# Nanobody variants against a potential acrAB operon repressor

The starting design was a 120-residue nanobody (VHH) that had no well-defined placement on its target, a potential acrAB operon repressor from Bacillota. All structures and binding effects described here came from computation, not from measurement.

Target sequence: MGNRKEEILIVALHLFARDGYEAVSVSQIAGELDMTKGALYRHYKSKRDIFDSIVKRMEQQDGEQASDYDMPEDEKESMPEEYEDISLDDFVEYSKSMFEYWTEDDFASSFRKMLTIEQFRSEEMQNLYQQYLVSGPAEYVKELFKNMKMNHPEENAVKFYANMFFYYSLYDGAANKTKAKSQFEQMLDRIVEEMKKYEL

Starting nanobody: QLQLVETGGGLVKPGGSLRLSCVVSGFDIGDFKMAWVRQAPGKELEWVSDINLVTGLTYYADSVKGRFTISTDNAKNTLYLQMSSLKPEDTAVYYCARRLGFPPGRYDYWGQGTQVTVSS

Modelled complex:
């Protein structure tokens, strides 16, 4: 993606995250970059093309990493056992990294905020919000806890992920972002210690 | 019980076509990202294609771009891979998998795979 095409993508995402997709015009995006609407159209066919490119960037990063992280050399031998081998402690540390990603990374946090605004405006946006931020992650946590042989994996997955989800909102409104992040991590550690005592 | 069952593999000559199917039970594919991944003999796993069922966006590895098409029939909860212009290098076991964005790059459920063999 060329430098100018990248600049348009980032500016558009920031505007979508602030005002919502439907409220932002191509003229507004072009104005932020001191370019004409016509010059912008040389890079993107429409506002929808810009949105699709934002989603593709989020998903392309995931696709390019799939074979590096989830698949050992002997897939048949280790796929189910790899999930059973993931420790709760390892998952906790990964969850802290993912919280930082979704709150502090400029692209990812802007994408999360855009979906948060847009979830009420169309079925497509509601479903995408659910996929990235609610039902998708919750389903993943549930399946992970099942593979760990945790008691009550469905309830514990909700408890685990509700903590993360609540703290996204608390972080967004916090004057002290460092404190909000610390509060999330402390609460997550406490939840996990209780799970270790009573559910494993 | 979550199950992903691939079918449609077989022996085909170079230049031929096959359509793989993955019938999913235990979850609605329309809520997830779904993928095809393959493993050639003695090789590491290779990602082939993804589809995000919420947006309809599709993605392909460079090695298959223009020759393979991923699609779905959501009413049948089935994922497809239409393979055309097959080459000997496409010989592999093909797996369908559910891909989650949390953590990024992970597949949490896999099928048992279906063998595709491309040879004279």
């Amino acid at each position: 993606m060329g430098n100018r095409k990248e600049e348009i993508l980032i500016v558009a995402l920031h505007l979508f995250a602030r005002d919502g997709y439907e409220a932002v015009s191509v003229s507004q995006i072009a104005g932020e970059l001191d370019m004409t609407k016509g010059a912008l159209y040389r890079h993107y066919k429409s506002k929808r093309d810009i949105f699709d490119s934002i989603v593709k960037r989020m998903e392309q990063q995931d696709g390019e990493q799939a074979s590096d992280y989830d698949m050992p050399e002997d897939e048949k031998e280790s796929m189910p056992e790899e999930y059973e081998d993931i420790s709760l402690d390892d998952f906790v540390e990964y969850s802290k990294s993912m919280f930082e990603y979704w709150t502090e990374d400029d692209f990812a946090s802007s994408f999360r905020k855009m979906l948060t605004i847009e979830q009420f405006r169309s079925e497509e946006m509601q479903n995408l919000y659910q996929q990235y931020l609610v039902s998708g992650p919750a389903e993943y946590v549930k399946e992970l806890f099942k593979n760990m042989k945790m008691n009550h994996p469905e309830e514990n997955a909700v408890k685990f992920y509700a903590n993360m989800f609540f703290y996204y909102s608390l972080y967004d409104g916090a004057a002290n972002k460092t404190k909000a992040k610390s509060q999330f991590e402390q609460m997550l550690d406490r939840i996990v210690e209780e799970m270790k005592k009573y559910e494993l | 019980q979550l199950q992903l069952v691939e079918t449609g593999g077989g022996l085909v000559k170079p230049g031929g076509s096959l359509r793989l199917s993955c019938v999913v039970s235990g979850f609605d594919i329309g809520d997830f990202k779904m993928a095809w991944v393959r493993q050639a003999p003695g090789k590491e796993l290779e990602w082939v294609s993804d589809i995000n069922l919420v947006t309809g966006l599709t993605y392909y590895a460079d090695s298959v771009k223009g020759r393979f098409t991923i699609s779905t029939d959501n009413a049948k909860n089935t994922l497809y891979l239409q393979m055309s212009s097959l080459k000997p290098e496409d010989t592999a076991v093909y797996y369908c998998a559910r891909r989650l964005g949390f953590p990024p790059g992970r597949y949490d459920y896999w099928g048992q795979g279906t063998q595709v063999t491309v040879s004279s």

Residues are numbered sequentially along each chain, without an antibody numbering scheme. Each swap was made on the running best, initially the starting design, and compared with it.

1. R99Y, in the binder's CDR3, was predicted to weaken binding. It exchanged a long, flexible, positively charged side chain for a neutral aromatic one. Neither version could be placed reliably on the target, so no particular contact accounted for the loss, and Arg99 stayed.

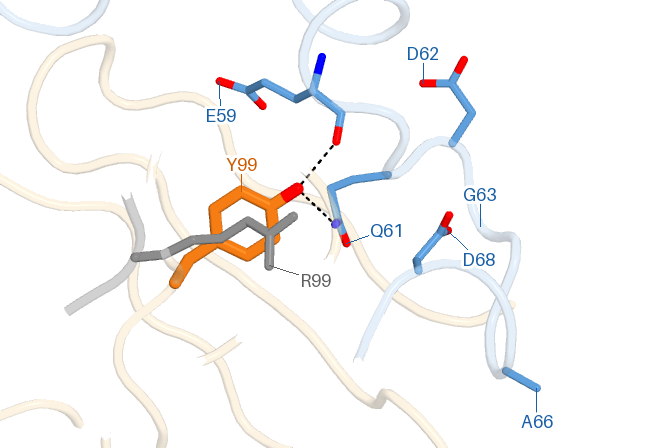
R99Y is shown with the old side chain in gray, the new one in orange, and target residues including Glu59, Gln61 and Asp62 in blue. Throughout, dashed lines are the polar contacts of just the one model drawn; a bond that most other predictions lack is treated as absent in the text.

2. V54H, in CDR2, also weakened predicted binding. A compact hydrophobic side chain gave way to a larger, more polar ring. Either size or polarity could have been the trouble, but the binder's position remained too uncertain to tell.

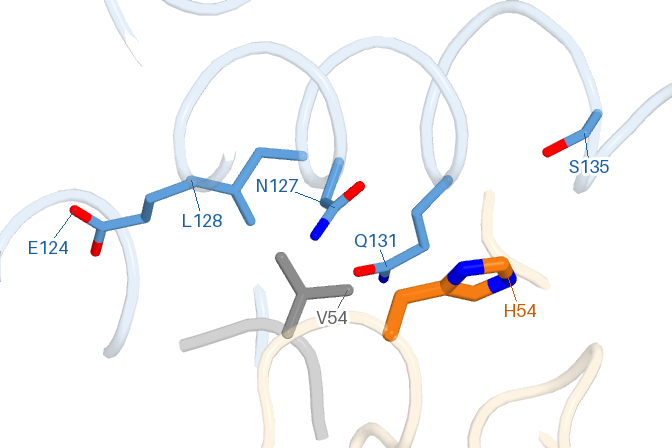
V54H is shown with target residues Glu124, Asn127, Leu128 and Gln131.

3. R106H, in CDR3, left predicted binding about the same. Histidine is shorter than arginine and mostly uncharged, which suggested that the still unsettled design did not depend on reach or charge here. The swap was not kept.

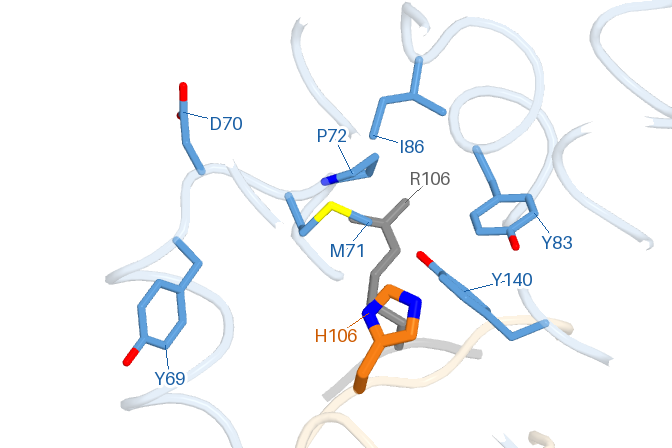
R106H appears alongside target residues Tyr69, Asp70, Met71 and Tyr140.

4. With N52G in CDR2, binding was predicted to weaken. Glycine removed an amide that can both donate and accept hydrogen bonds, and it allowed the backbone more freedom. Without a dependable model of either complex, those effects could not be separated.

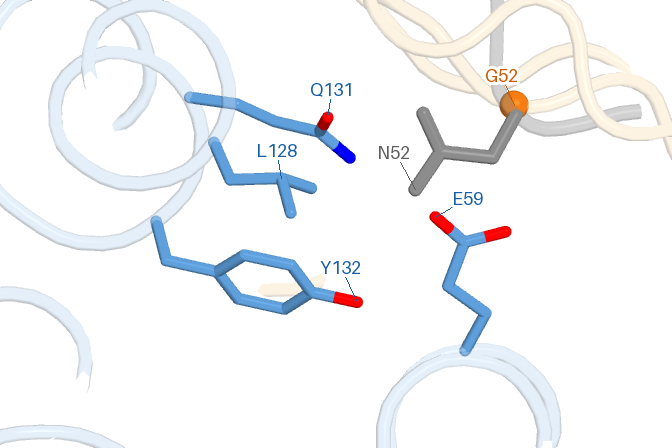
N52G is shown with target residues Glu59, Leu128, Gln131 and Tyr132.

5. Y59I, further along the binder's CDR2, made no appreciable difference to computed binding. Isoleucine kept hydrophobic bulk while giving up the ring and its hydroxyl. The nanobody still had no clear seat on the target, and its Tyr59 was retained.

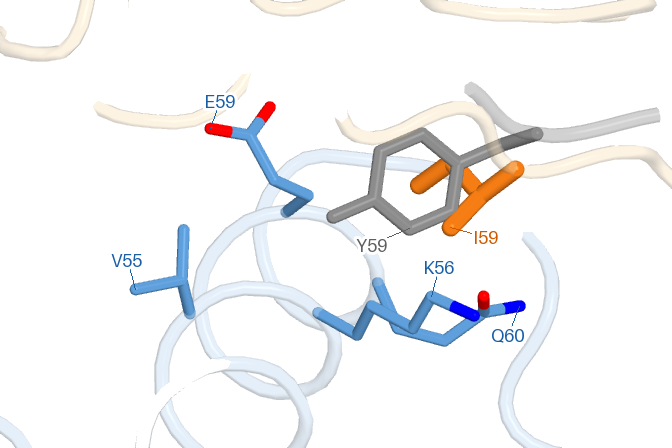
The binder's Y59I appears with target residues Val55, Lys56, Glu59 and Gln60.

6. R99D reversed the charge at this CDR3 position and was predicted to weaken binding. Tyrosine and aspartate had now both fallen short of arginine, hinting that its positive charge or long hydrogen-bonding reach was useful. No target partner could be identified in these uncertain models.

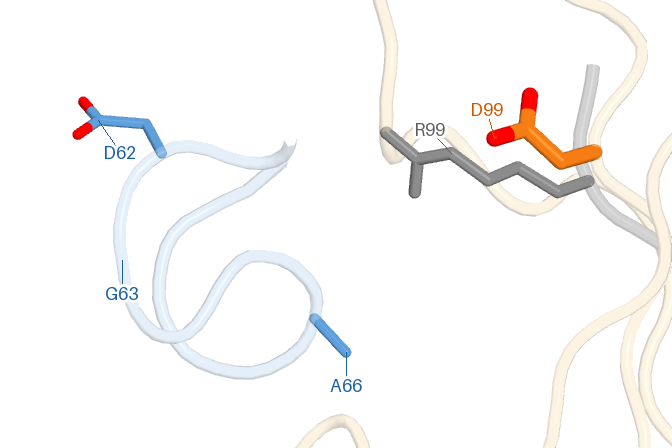
R99D is shown with target residues Asp62, Gly63 and Ala66.

7. Predicted binding was essentially unchanged by Y59N. A small polar amide thus did about as well as isoleucine or tyrosine at this CDR2 position. In a design that had no settled orientation, the site appeared fairly indifferent to side-chain chemistry.

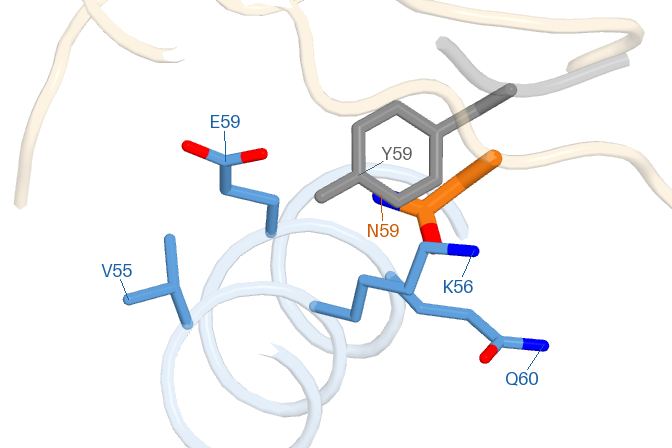
The binder's Y59N appears with target residues Val55, Lys56, Glu59 and Gln60.

8. F102E, in the middle of CDR3, was predicted to weaken binding. A hydrophobic ring became a carboxylate, which is costly to take out of water. That would fit a position that prefers to be buried, although neither model was reliable enough to show it.

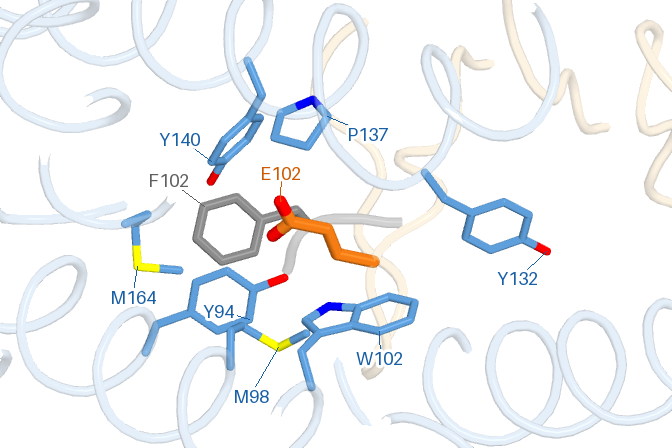
F102E is shown with target residues including Tyr94, Met98, Trp102 and Tyr132.

9. R106I had little effect on predicted binding. Like histidine, the branched hydrophobic side chain replaced this CDR3 arginine without evident cost or benefit. It did not resolve the binder's placement either, so Arg106 remained.

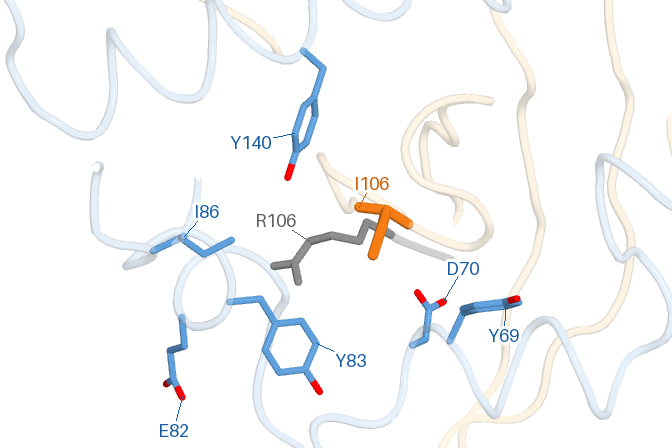
R106I appears with target residues Tyr69, Asp70, Tyr83 and Tyr140.

10. N52H gave weaker computed binding. Histidine can form hydrogen bonds, but its ring is bulkier than an amide and presents its polar atoms differently. Taken with glycine, this suggested a preference for asparagine's particular shape and chemistry in CDR2, though there were no trustworthy contacts to confirm it.

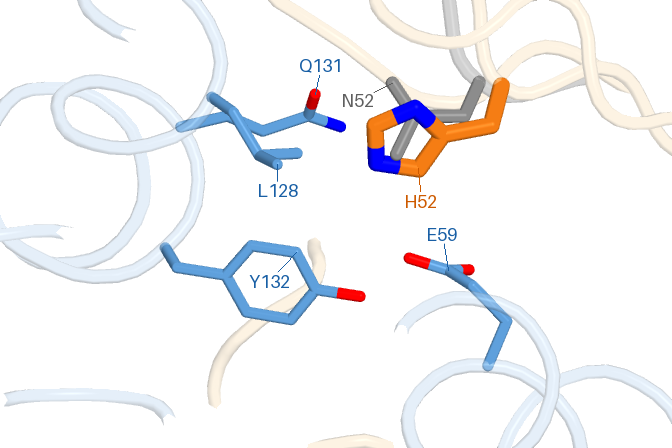
N52H is shown with target residues Glu59, Leu128, Gln131 and Tyr132.

11. P103S, in CDR3, was predicted to weaken binding. Proline restricts the backbone, so serine may have made the loop more mobile and harder to order against the target. That inference rested on general chemistry, since neither version had a defined binding mode.

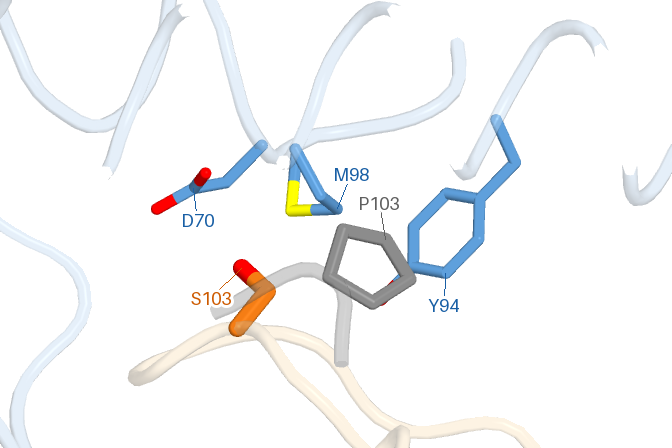
P103S is shown with the old binder laid onto the new pose, alongside target residues Asp70, Tyr94 and Met98.

12. T55H lowered the expected binding strength. A small, beta-branched CDR2 residue became a larger ring, but the models were too uncertain to explain the cost. The starting design remained the running best.

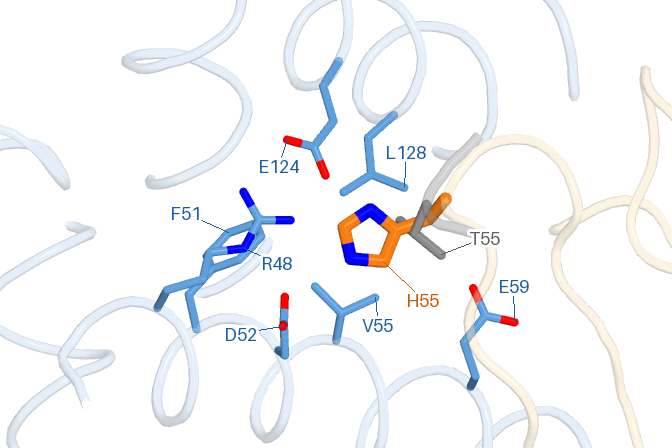
T55H appears with target residues including Asp52, Val55, Glu124 and Leu128.

13. G101A, in CDR3, was predicted to strengthen binding greatly. The nanobody now took up a well-defined position, with its Ala101 resting against the target's helical residues Gln131 and Tyr132. The added methyl group offered a small packing surface, and alanine also allows fewer backbone conformations than glycine. Either effect, or both, could have helped seat the loop. This variant became the running best.

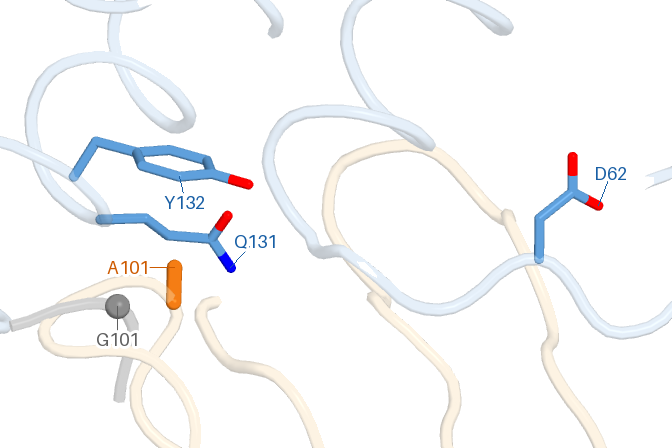
G101A is shown with target residues Asp62, Gln131 and Tyr132.

14. N52V, made on the Ala101 design, sharply weakened predicted binding. In the running best, the binder's Asn52 hydrogen-bonded to target Glu59 and Gln131; with valine, the complex lost its defined arrangement altogether. Valine is similar in size to asparagine, but its side chain cannot make those bonds. A need for the amide in that geometry would also account for the glycine and histidine results. Asn52 stayed.

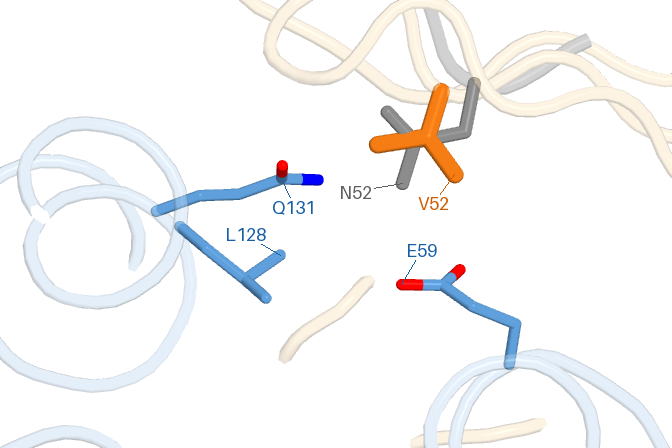
N52V appears with target residues Glu59, Leu128 and Gln131.

15. G30L, in CDR1, was predicted to strengthen binding. The binder's Gly30 had made no consistent contact, whereas Leu30 formed a backbone hydrogen bond to target Gln131 as the nanobody shifted. Its neighbour Asp31 gave up its own backbone bond to Gln131, instead hydrogen-bonding to target Ser135 and lying against Ser135 and Gly136. The binder's Arg106 also lost its packing against target Tyr140. Since leucine's new bond ran through the backbone, the benefit plausibly came from reshaping CDR1 along the helix more than from hydrophobic burial. G30L+G101A was carried forward.

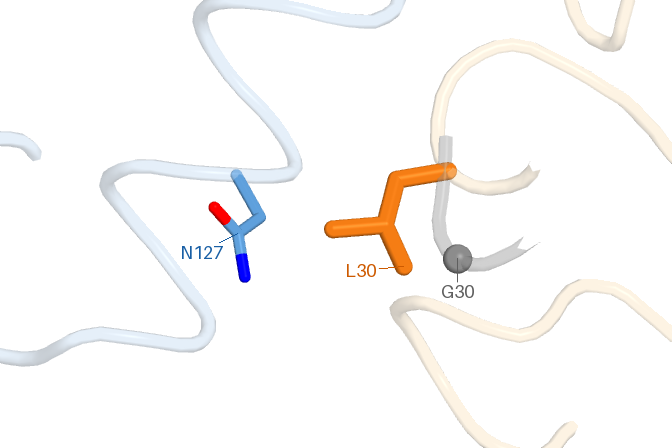
G30L is shown with target residue Asn127, with the old binder laid onto the new pose.

16. K33L, also in CDR1, strengthened predicted binding by a wide margin. The binder's Lys33 had both packed against target Glu59 and formed a salt bridge with it; Leu33 kept only the packing. The nanobody shifted again, gaining packing between its framework Trp47 and target Gln61, its Asn52 and target Glu59, and its Tyr59 and target Gln60. Its Arg106 lost contact with target Met79. An interfacial salt bridge does not always repay the cost of stripping water from a lysine, and leucine may have allowed a closer fit while Asn52 supplied a polar partner for the glutamate. G30L+K33L+G101A became the running best.

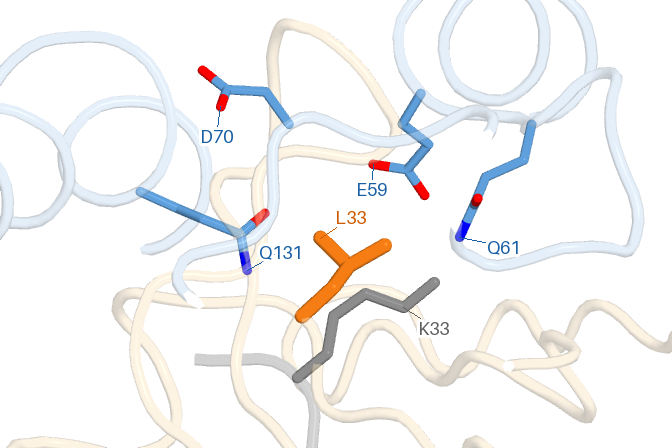
K33L appears with target residues Glu59, Gln61, Asp70 and Gln131.

17. A101L, in CDR3, was predicted to weaken binding severely. Leucine kept alanine's contacts with target Gln131 and Tyr132 and reached Glu59 as well. Next door, however, the binder's Phe102 lost its packing against target Met58 and Tyr101 and picked up Pro137. The binder's Val54 traded target Glu124 for Gln131, and its Arg98 gained a salt bridge with target Glu143. The extra bulk probably pushed Phe102 out of its preferred fit, a loss the new contacts did not make up. Ala101 was retained.

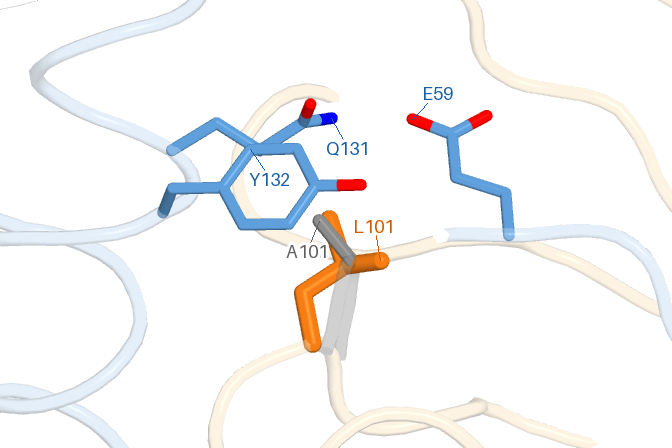
A101L is shown with target residues Glu59, Gln131 and Tyr132.

The best design overall was G30L+K33L+G101A, which had a confidently modelled interface and was predicted to bind far more strongly than the start.

Final nanobody: QLQLVETGGGLVKPGGSLRLSCVVSGFDILDFLMAWVRQAPGKELEWVSDINLVTGLTYYADSVKGRFTISTDNAKNTLYLQMSSLKPEDTAVYYCARRLAFPPGRYDYWGQGTQVTVSS

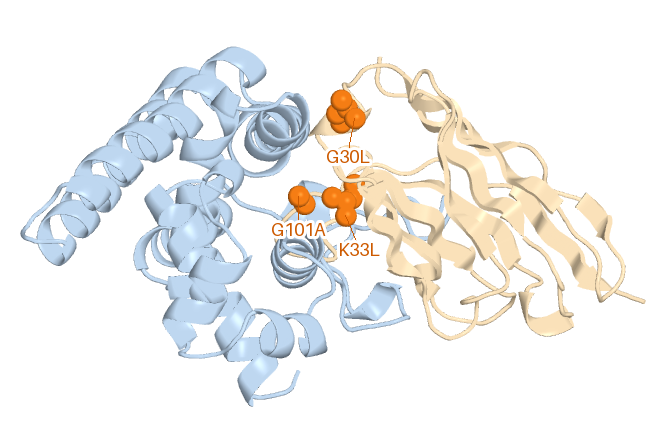
The whole final complex is shown with the target in pale blue, the binder in pale orange, and the side chains changed by G30L+K33L+G101A as orange spheres.

On this largely helical site, the predictions favored a CDR3 with a small residue followed by an aromatic one. Alanine at binder position 101 suited target Gln131 and Tyr132 far better than glycine or leucine. Beside it, Phe102 lay among target Met58, Met98, Tyr101, Trp102 and Tyr132, a hydrophobic setting ill suited to a carboxylate. The loop also did better with Pro103 and with Arg99, which in the final model hydrogen-bonded to the backbone of target Glu59.

Around target Glu59 and Gln131, the models favored neutral hydrogen bonding and close packing. The binder's Asn52 bridged the two, Leu33 served better than a salt-bridging lysine, and Leu30 made a backbone bond to Gln131. Compact Val54 and Thr55 on the binder both met target Leu128. The framework extended the interface, with Trp47 against target Gln61 and Tyr69, and Leu45 and Trp110 against target Met71, although these positions were never varied. The binder's Tyr59 and Arg106 made contacts too, but their tolerance of swaps was seen only in the poorly placed starting design and may not carry over.

The predictions argued against replacing the binder's amide at 52, arginine at 99 or proline at 103, and against histidine at 54 or 55, an acid at 102, and either glycine or a bulky side chain at 101. Overall, they appeared to favor a close fit of the loops over additional salt bridges.